Engineer: The target is myosin light polypeptide 6, and the site spans several of its helices and the loops between them. The binder is a two-helix minibinder.

Target sequence: MCDFTEDQTAEFKEAFQLFDRTGDGKILYSQCGDVMRALGQNPTNAEVLKVLGNPKSDEMNVKVLDFEHFLPMLQTVAKNKDQGTYEDYVEGLRVFDKEGNGTVMGAEIRHVLVTLGEKMTEEEVEMLVAGHEDSNGCINYEAFVRHILSG

Starting binder: SKREEIERKIRILESVEEKIEKALERAEKSGDGEEAEKILKLLKFVQHQKGYKYRQLLRYLRQ

Modelled complex:
Amino acid sequence: MCDFTEDQTAEFKEAFQLFDRTGDGKILYSQCGDVMRALGQNPTNAEVLKVLGNPKSDEMNVKVLDFEHFLPMLQTVAKNKDQGTYEDYVEGLRVFDKEGNGTVMGAEIRHVLVTLGEKMTEEEVEMLVAGHEDSNGCINYEAFVRHILSG
Amino acid sequence: SKREEIERKIRILESVEEKIEKALERAEKSGDGEEAEKILKLLKFVQHQKGYKYRQLLRYLRQ
């Protein structure tokens, strides 16, 4: 859990390089969380900002880091026992589970998305809910979250 | 291609994530803590879906 093997480090570097769009060995600070999540960690945005040194918001799409500096940050997040777990993500959807049965109506998720005050395209809404609904319009969010986390 | 399909879905999730982050900022500024908490949980859900799509992409590229 703590110290990564050479094989793990090589695998992590390969993934890091997927995000290195310029090929210069660096990623933007704003990409840091995405890389960590692609590698199976589940940090919150707050945890990502903390390991980056709490940069100002206007630095996130300007400052870059290389793999040498990224790897210790990943280790810090990986050692955090309180980072996102199955229960944290299930709880995020459970607030919409009116019946308390492990499912949520897709219509409720669609309603929340509309009330956010941002215009979402049909494709965006469909990405979140379509294919996860059963014949009654319900999403078994516990099974879905377990699938996502098992990766 | 399969790669392009996965990448397109990632871009859609990034767009959704950005919109939810803007909504979260507005809820925090308005002092609506109950709403901000719900939006934060939805944000976590979207971010994990995006992470899952990246893991799918990495597995595809290794083949």

Analyst: The structures and outcomes here are all computed, with no measured affinities behind them. Each candidate is compared with the template, the best design so far.

Engineer: Is complex formation favoured or disfavoured by R8P, K22R and Q49L?

Analyst: Disfavoured, in the prediction. Binder Arg22 gains a salt bridge to target Glu118, but Pro8 loses one to target Glu123 and may distort the first helix. Binder position 49 shifts from target Phe144 to Ile148.

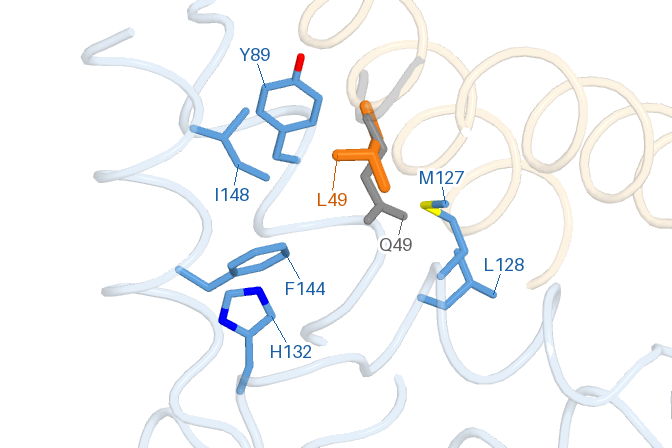
Q49L near target Phe144 and Ile148, with the old side chain gray, the new one orange and target residues blue. Here and below, any dashes link polar atoms that lie close in one sampled model; some don't hold up in repeat predictions, and the text doesn't count them.

Engineer: Does the R3S, Y52L, R55I candidate lose affinity?

Analyst: Yes, predicted affinity drops. Binder Leu52 keeps target Ile148 but loses Gly151, and Ile55 cannot make arginine's hydrogen bond to the target's Arg37 backbone. Binder position 3 had little contact to lose.

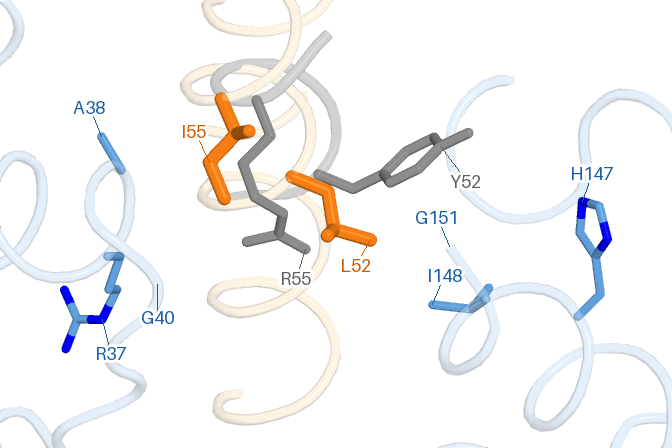
R55I and Y52L near target Arg37, Ala38, Ile148 and Gly151.

Engineer: Will the target be bound less tightly after V16K and K41M?

Analyst: Yes, far less tightly as modelled, and the pose shifts. Binder Val16 rests against target Met120, Glu124 and Leu128. Lysine loses Leu128, and its charge probably suits this largely nonpolar patch poorly. Binder Met41 keeps target Gly92 but loses Glu91.

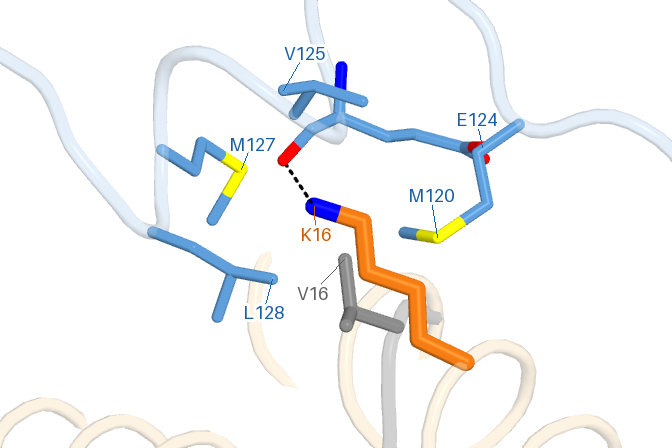
V16K near target Met120, Glu124 and Leu128.

Engineer: Can the F45S, R62E candidate out-bind the template?

Analyst: No, it is predicted to fall short. Binder position 45 gives up hydrophobic contact with target Leu93 and Phe144, meeting Tyr89 and Gly92 instead. R62E replaces a salt bridge to target Glu11 with likely repulsion from Glu11 and Glu14.

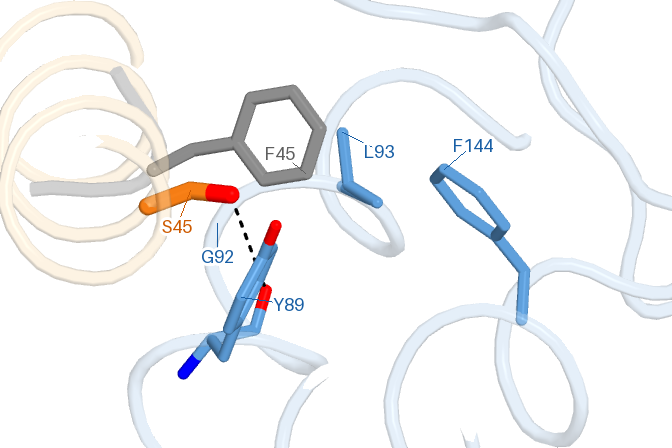
F45S near target Tyr89, Gly92, Leu93 and Phe144.

Engineer: Are Y52I and R55D bad news for binding?

Analyst: Yes, the prediction is bad news. Binder Ile52 and Asp55 only graze target Ile148 and Ala38, and the hydrogen bond to the target's Arg37 backbone disappears. That probably loosens this stretch of the second helix.

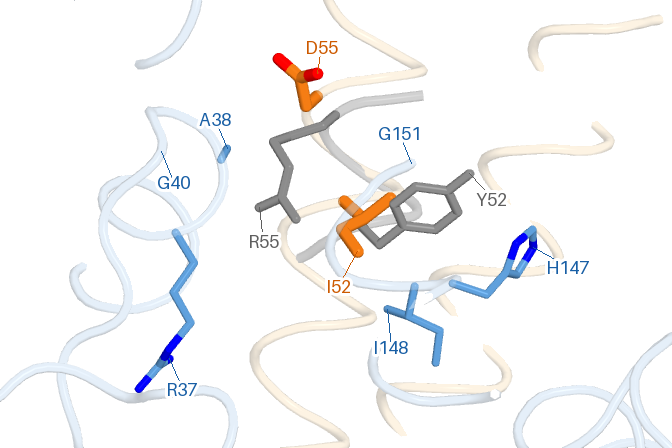
R55D and Y52I near target Arg37, Ala38 and Ile148.

Engineer: How does the K22R, K44R, H48A candidate fare against the template?

Analyst: It fares better in the prediction and becomes the template. Binder Arg22 adds a salt bridge to target Glu118, and Arg44 settles against target Tyr89. Binder Ala48 still touches Tyr89, though histidine's hydrogen bonds to it and target Asn42 are gone. K22R also appears in an earlier, weaker candidate, so it guarantees nothing.

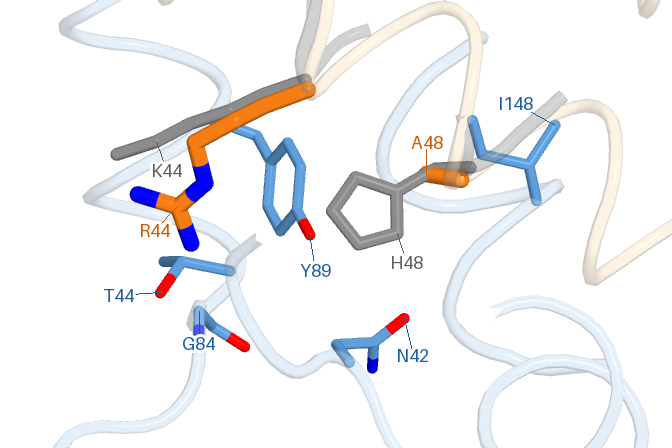
H48A and K44R near target Asn42, Thr44 and Tyr89.

Engineer: Do R8Y, K41G and Y52T favour or disfavour the complex?

Analyst: They are computed to disfavour it. Binder Tyr8 swaps the salt bridge to target Glu123 for a hydrogen bond and packing. Binder Thr52 bonds to the target's Ile148 backbone but loses His147. Binder Gly41 hardly reaches target Gly92 and may destabilise its own helix.

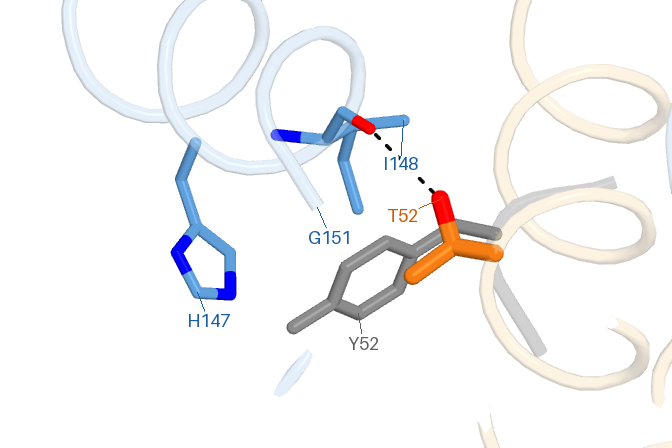
Y52T near target His147, Ile148 and Gly151.

Engineer: Is affinity lost with L13Y, Q47A and K50L?

Analyst: No, predicted affinity rises, and all three carry forward. Binder Tyr13 hydrogen-bonds to the target's Met127 backbone and reaches Leu128. Binder Ala47 gives up hydrogen bonds to target Arg37 and Asn45, while Leu50 trades a salt bridge with target Asp34 for packing against Arg37. Elsewhere, binder Arg44 gains a salt bridge to target Glu47 and a hydrogen bond to the Asp82 backbone, which may help offset those losses.

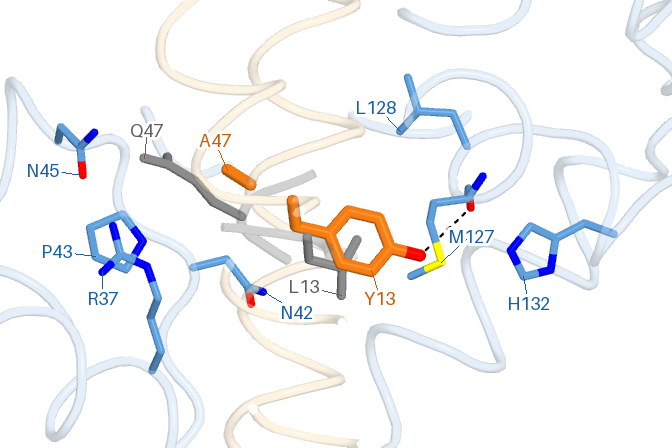
L13Y and Q47A near target Arg37, Asn45, Met127 and Leu128.

Engineer: Is the target held less tightly after E14D and I20F?

Analyst: No, about equally tightly by prediction, so the template stays. Binder Asp14 no longer sits near the like charge of target Asp34, and Phe20 lies against target Leu113, Leu116, Met120 and Leu128. Both look helpful, so the contacts don't explain the tie.

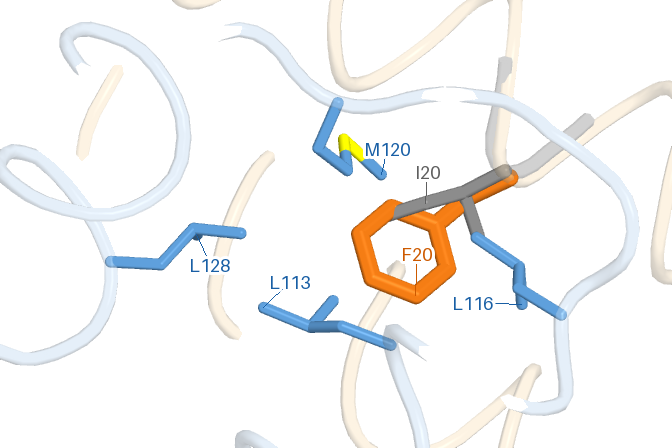
I20F near target Leu113, Leu116, Met120 and Leu128.

Engineer: Can K9Q, E21D and R55M beat the template?

Analyst: No, modelled binding falls far short. Binder Arg55 hydrogen-bonds to target Asn42 and the backbones of Arg37, Ile148 and Gly151, whereas methionine only touches target Ala38. Contacts at binder positions 9 and 21 hardly differ, making R55M the likeliest cause.

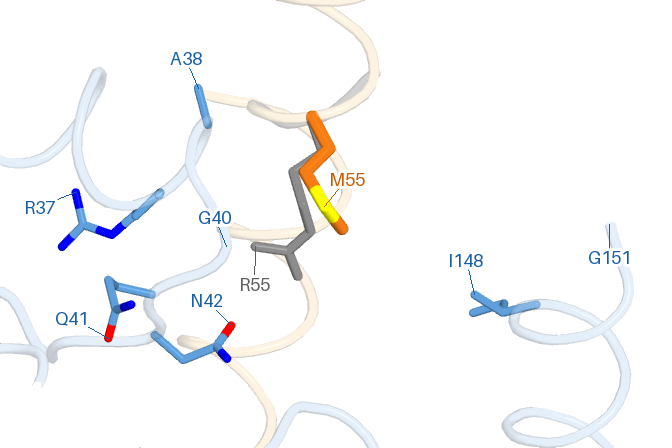
R55M near target Arg37, Ala38, Asn42, Ile148 and Gly151.

Engineer: Do V16Y and K38Y spell trouble for binding?

Analyst: Yes, a large loss is predicted. Binder Tyr16 exchanges target Glu124 for Leu113, and Tyr38 meets target Val95. Meanwhile, binder Lys19 and Arg22 lose packing along the target's Glu118 to Met120 loop, perhaps because tyrosine is too bulky for valine's place.

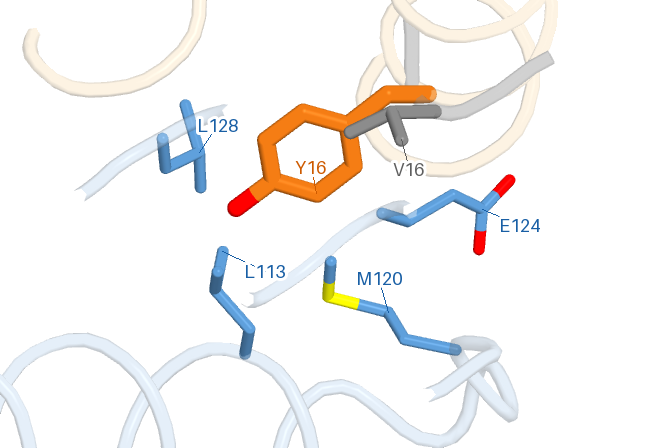
V16Y near target Leu113, Met120, Glu124 and Leu128.

Engineer: How does the F45M, Y54S, R55L candidate compare?

Analyst: It fares far worse in the model and adopts a different pose. Binder Ser54 loses tyrosine's contacts with target Asp34, Arg37 and Ala38. Binder Leu55, lacking arginine's hydrogen bonds, lands on target Leu18 and Phe19, and Met45 leaves target Leu93 and Phe144. Several anchors seem to go at once.

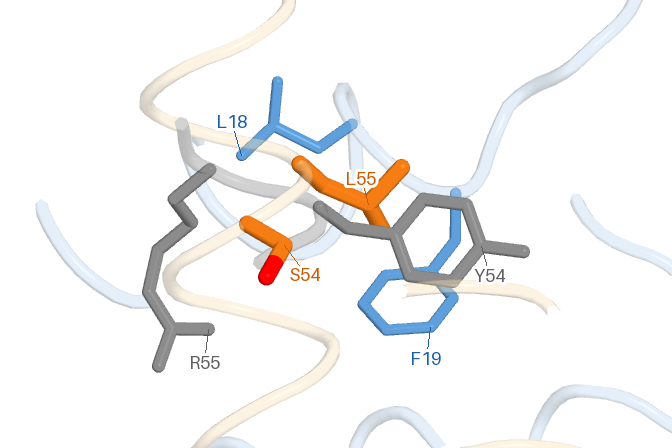
R55L and Y54S near target Leu18 and Phe19, with the old binder laid onto the new pose.

Engineer: Is binding favoured or disfavoured by L42Y and R44A?

Analyst: Disfavoured, as computed. Binder Tyr42 gains contact with target Leu93 and Ile109, but Ala44 forfeits the salt bridge to target Glu47 and the hydrogen bond to Asp82. The added packing apparently doesn't compensate.

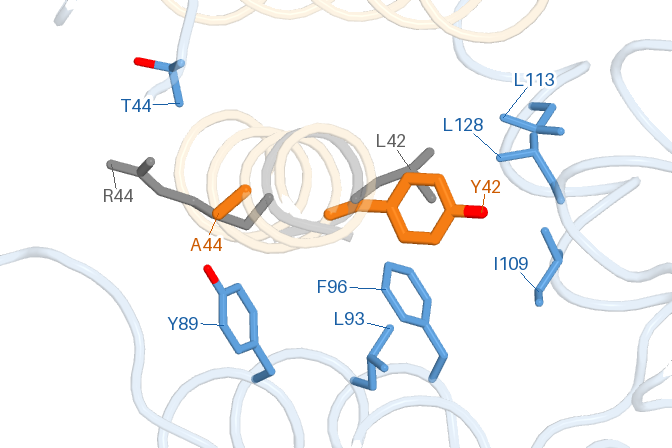
R44A and L42Y near target Tyr89, Leu93 and Ile109.

Engineer: Does the I20Y, A48Y, G51N candidate lose affinity?

Analyst: Yes, predicted affinity falls sharply. The binder cannot be placed reliably, so there are no new contacts to interpret. Binder Ala48 lies against target Tyr89 and Ile148, and Gly51 near target Arg37, Gln41 and Asn42, so larger residues may not fit. I20Y could contribute too.

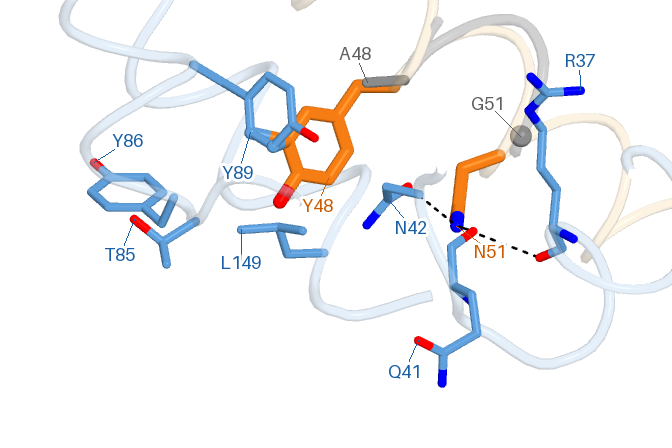
A48Y and G51N with target Arg37, Gln41, Asn42 and Tyr89.

Engineer: Will K19A and R44S loosen the hold on the target?

Analyst: Yes, it is expected to be far looser. Binder Ala19 loses lysine's salt bridge to target Glu124 and its hydrogen bond to the Lys119 backbone. Binder Ser44 loses the links to target Glu47 and Asp82. Short, neutral side chains probably cannot replace either basic one.

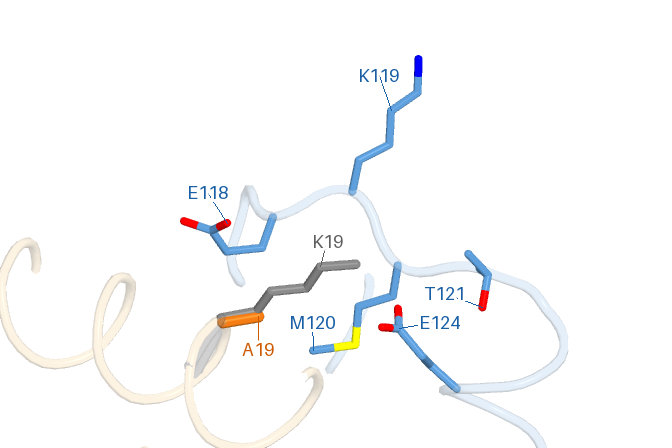
K19A near target Glu118, Lys119 and Glu124.

Engineer: Can the E17V, F45L candidate out-bind the template?

Analyst: Yes, it is predicted to, and it becomes the template. Binder Leu45 keeps target Leu93 and Phe144, while Val17 only brushes target Asn45. Binder Glu21 gains a hydrogen bond to the target's Ala46 backbone and Gln49 reaches target Ile148, though binder Lys19 loses some packing. The contacts don't show which change helps.

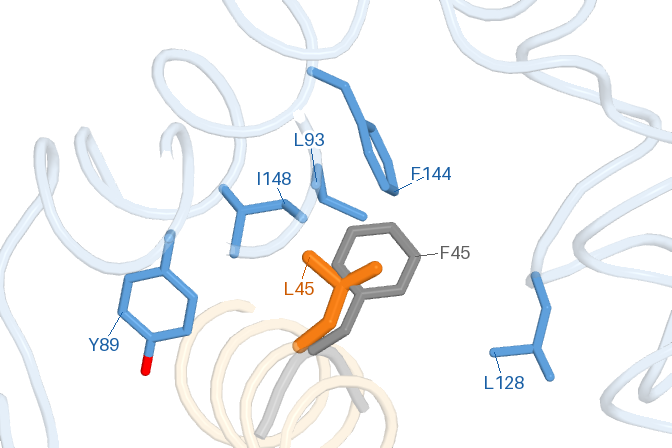
F45L near target Leu93 and Phe144.

Engineer: Which design is best overall?

Analyst: That one, predicted to bind far better than the start, with a confidently modelled interface. It carries L13Y, E17V, K22R, K44R, F45L, Q47A, H48A and K50L.

Final sequence: SKREEIERKIRIYESVVEKIERALERAEKSGDGEEAEKILKLLRLVAAQLGYKYRQLLRYLRQ

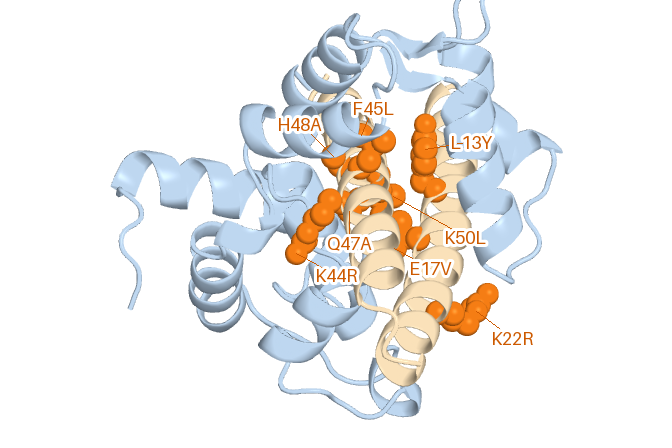
The final complex, with the target pale blue, the binder pale orange and side chains that differ from the start as orange spheres.

Engineer: What does this target want from a binder?

Analyst: Changes come in groups here, so individual roles are inferred. On the binder's first helix, the predictions favour basic residues at 8, 19, 22 and 26, facing target Glu118, Glu123 and Glu124. They also favour compact, nonpolar Val16 against target Met120 and Leu128, with Tyr13 on target Met127.

On the second helix, they favour Arg44 for target Glu47 and Asp82, Leu45 for target Leu93 and Phe144, and small residues at 48 and 51. Further along, they favour tyrosines at 52 and 54, Arg55 to hydrogen-bond with the target's backbone, and Arg62 beside target Glu11 and Glu14.

They argue against replacing binder Arg55 or Tyr52, shortening Lys19 or Arg44, adding charge or bulk at 16, introducing helix breakers, and putting an acid at 62.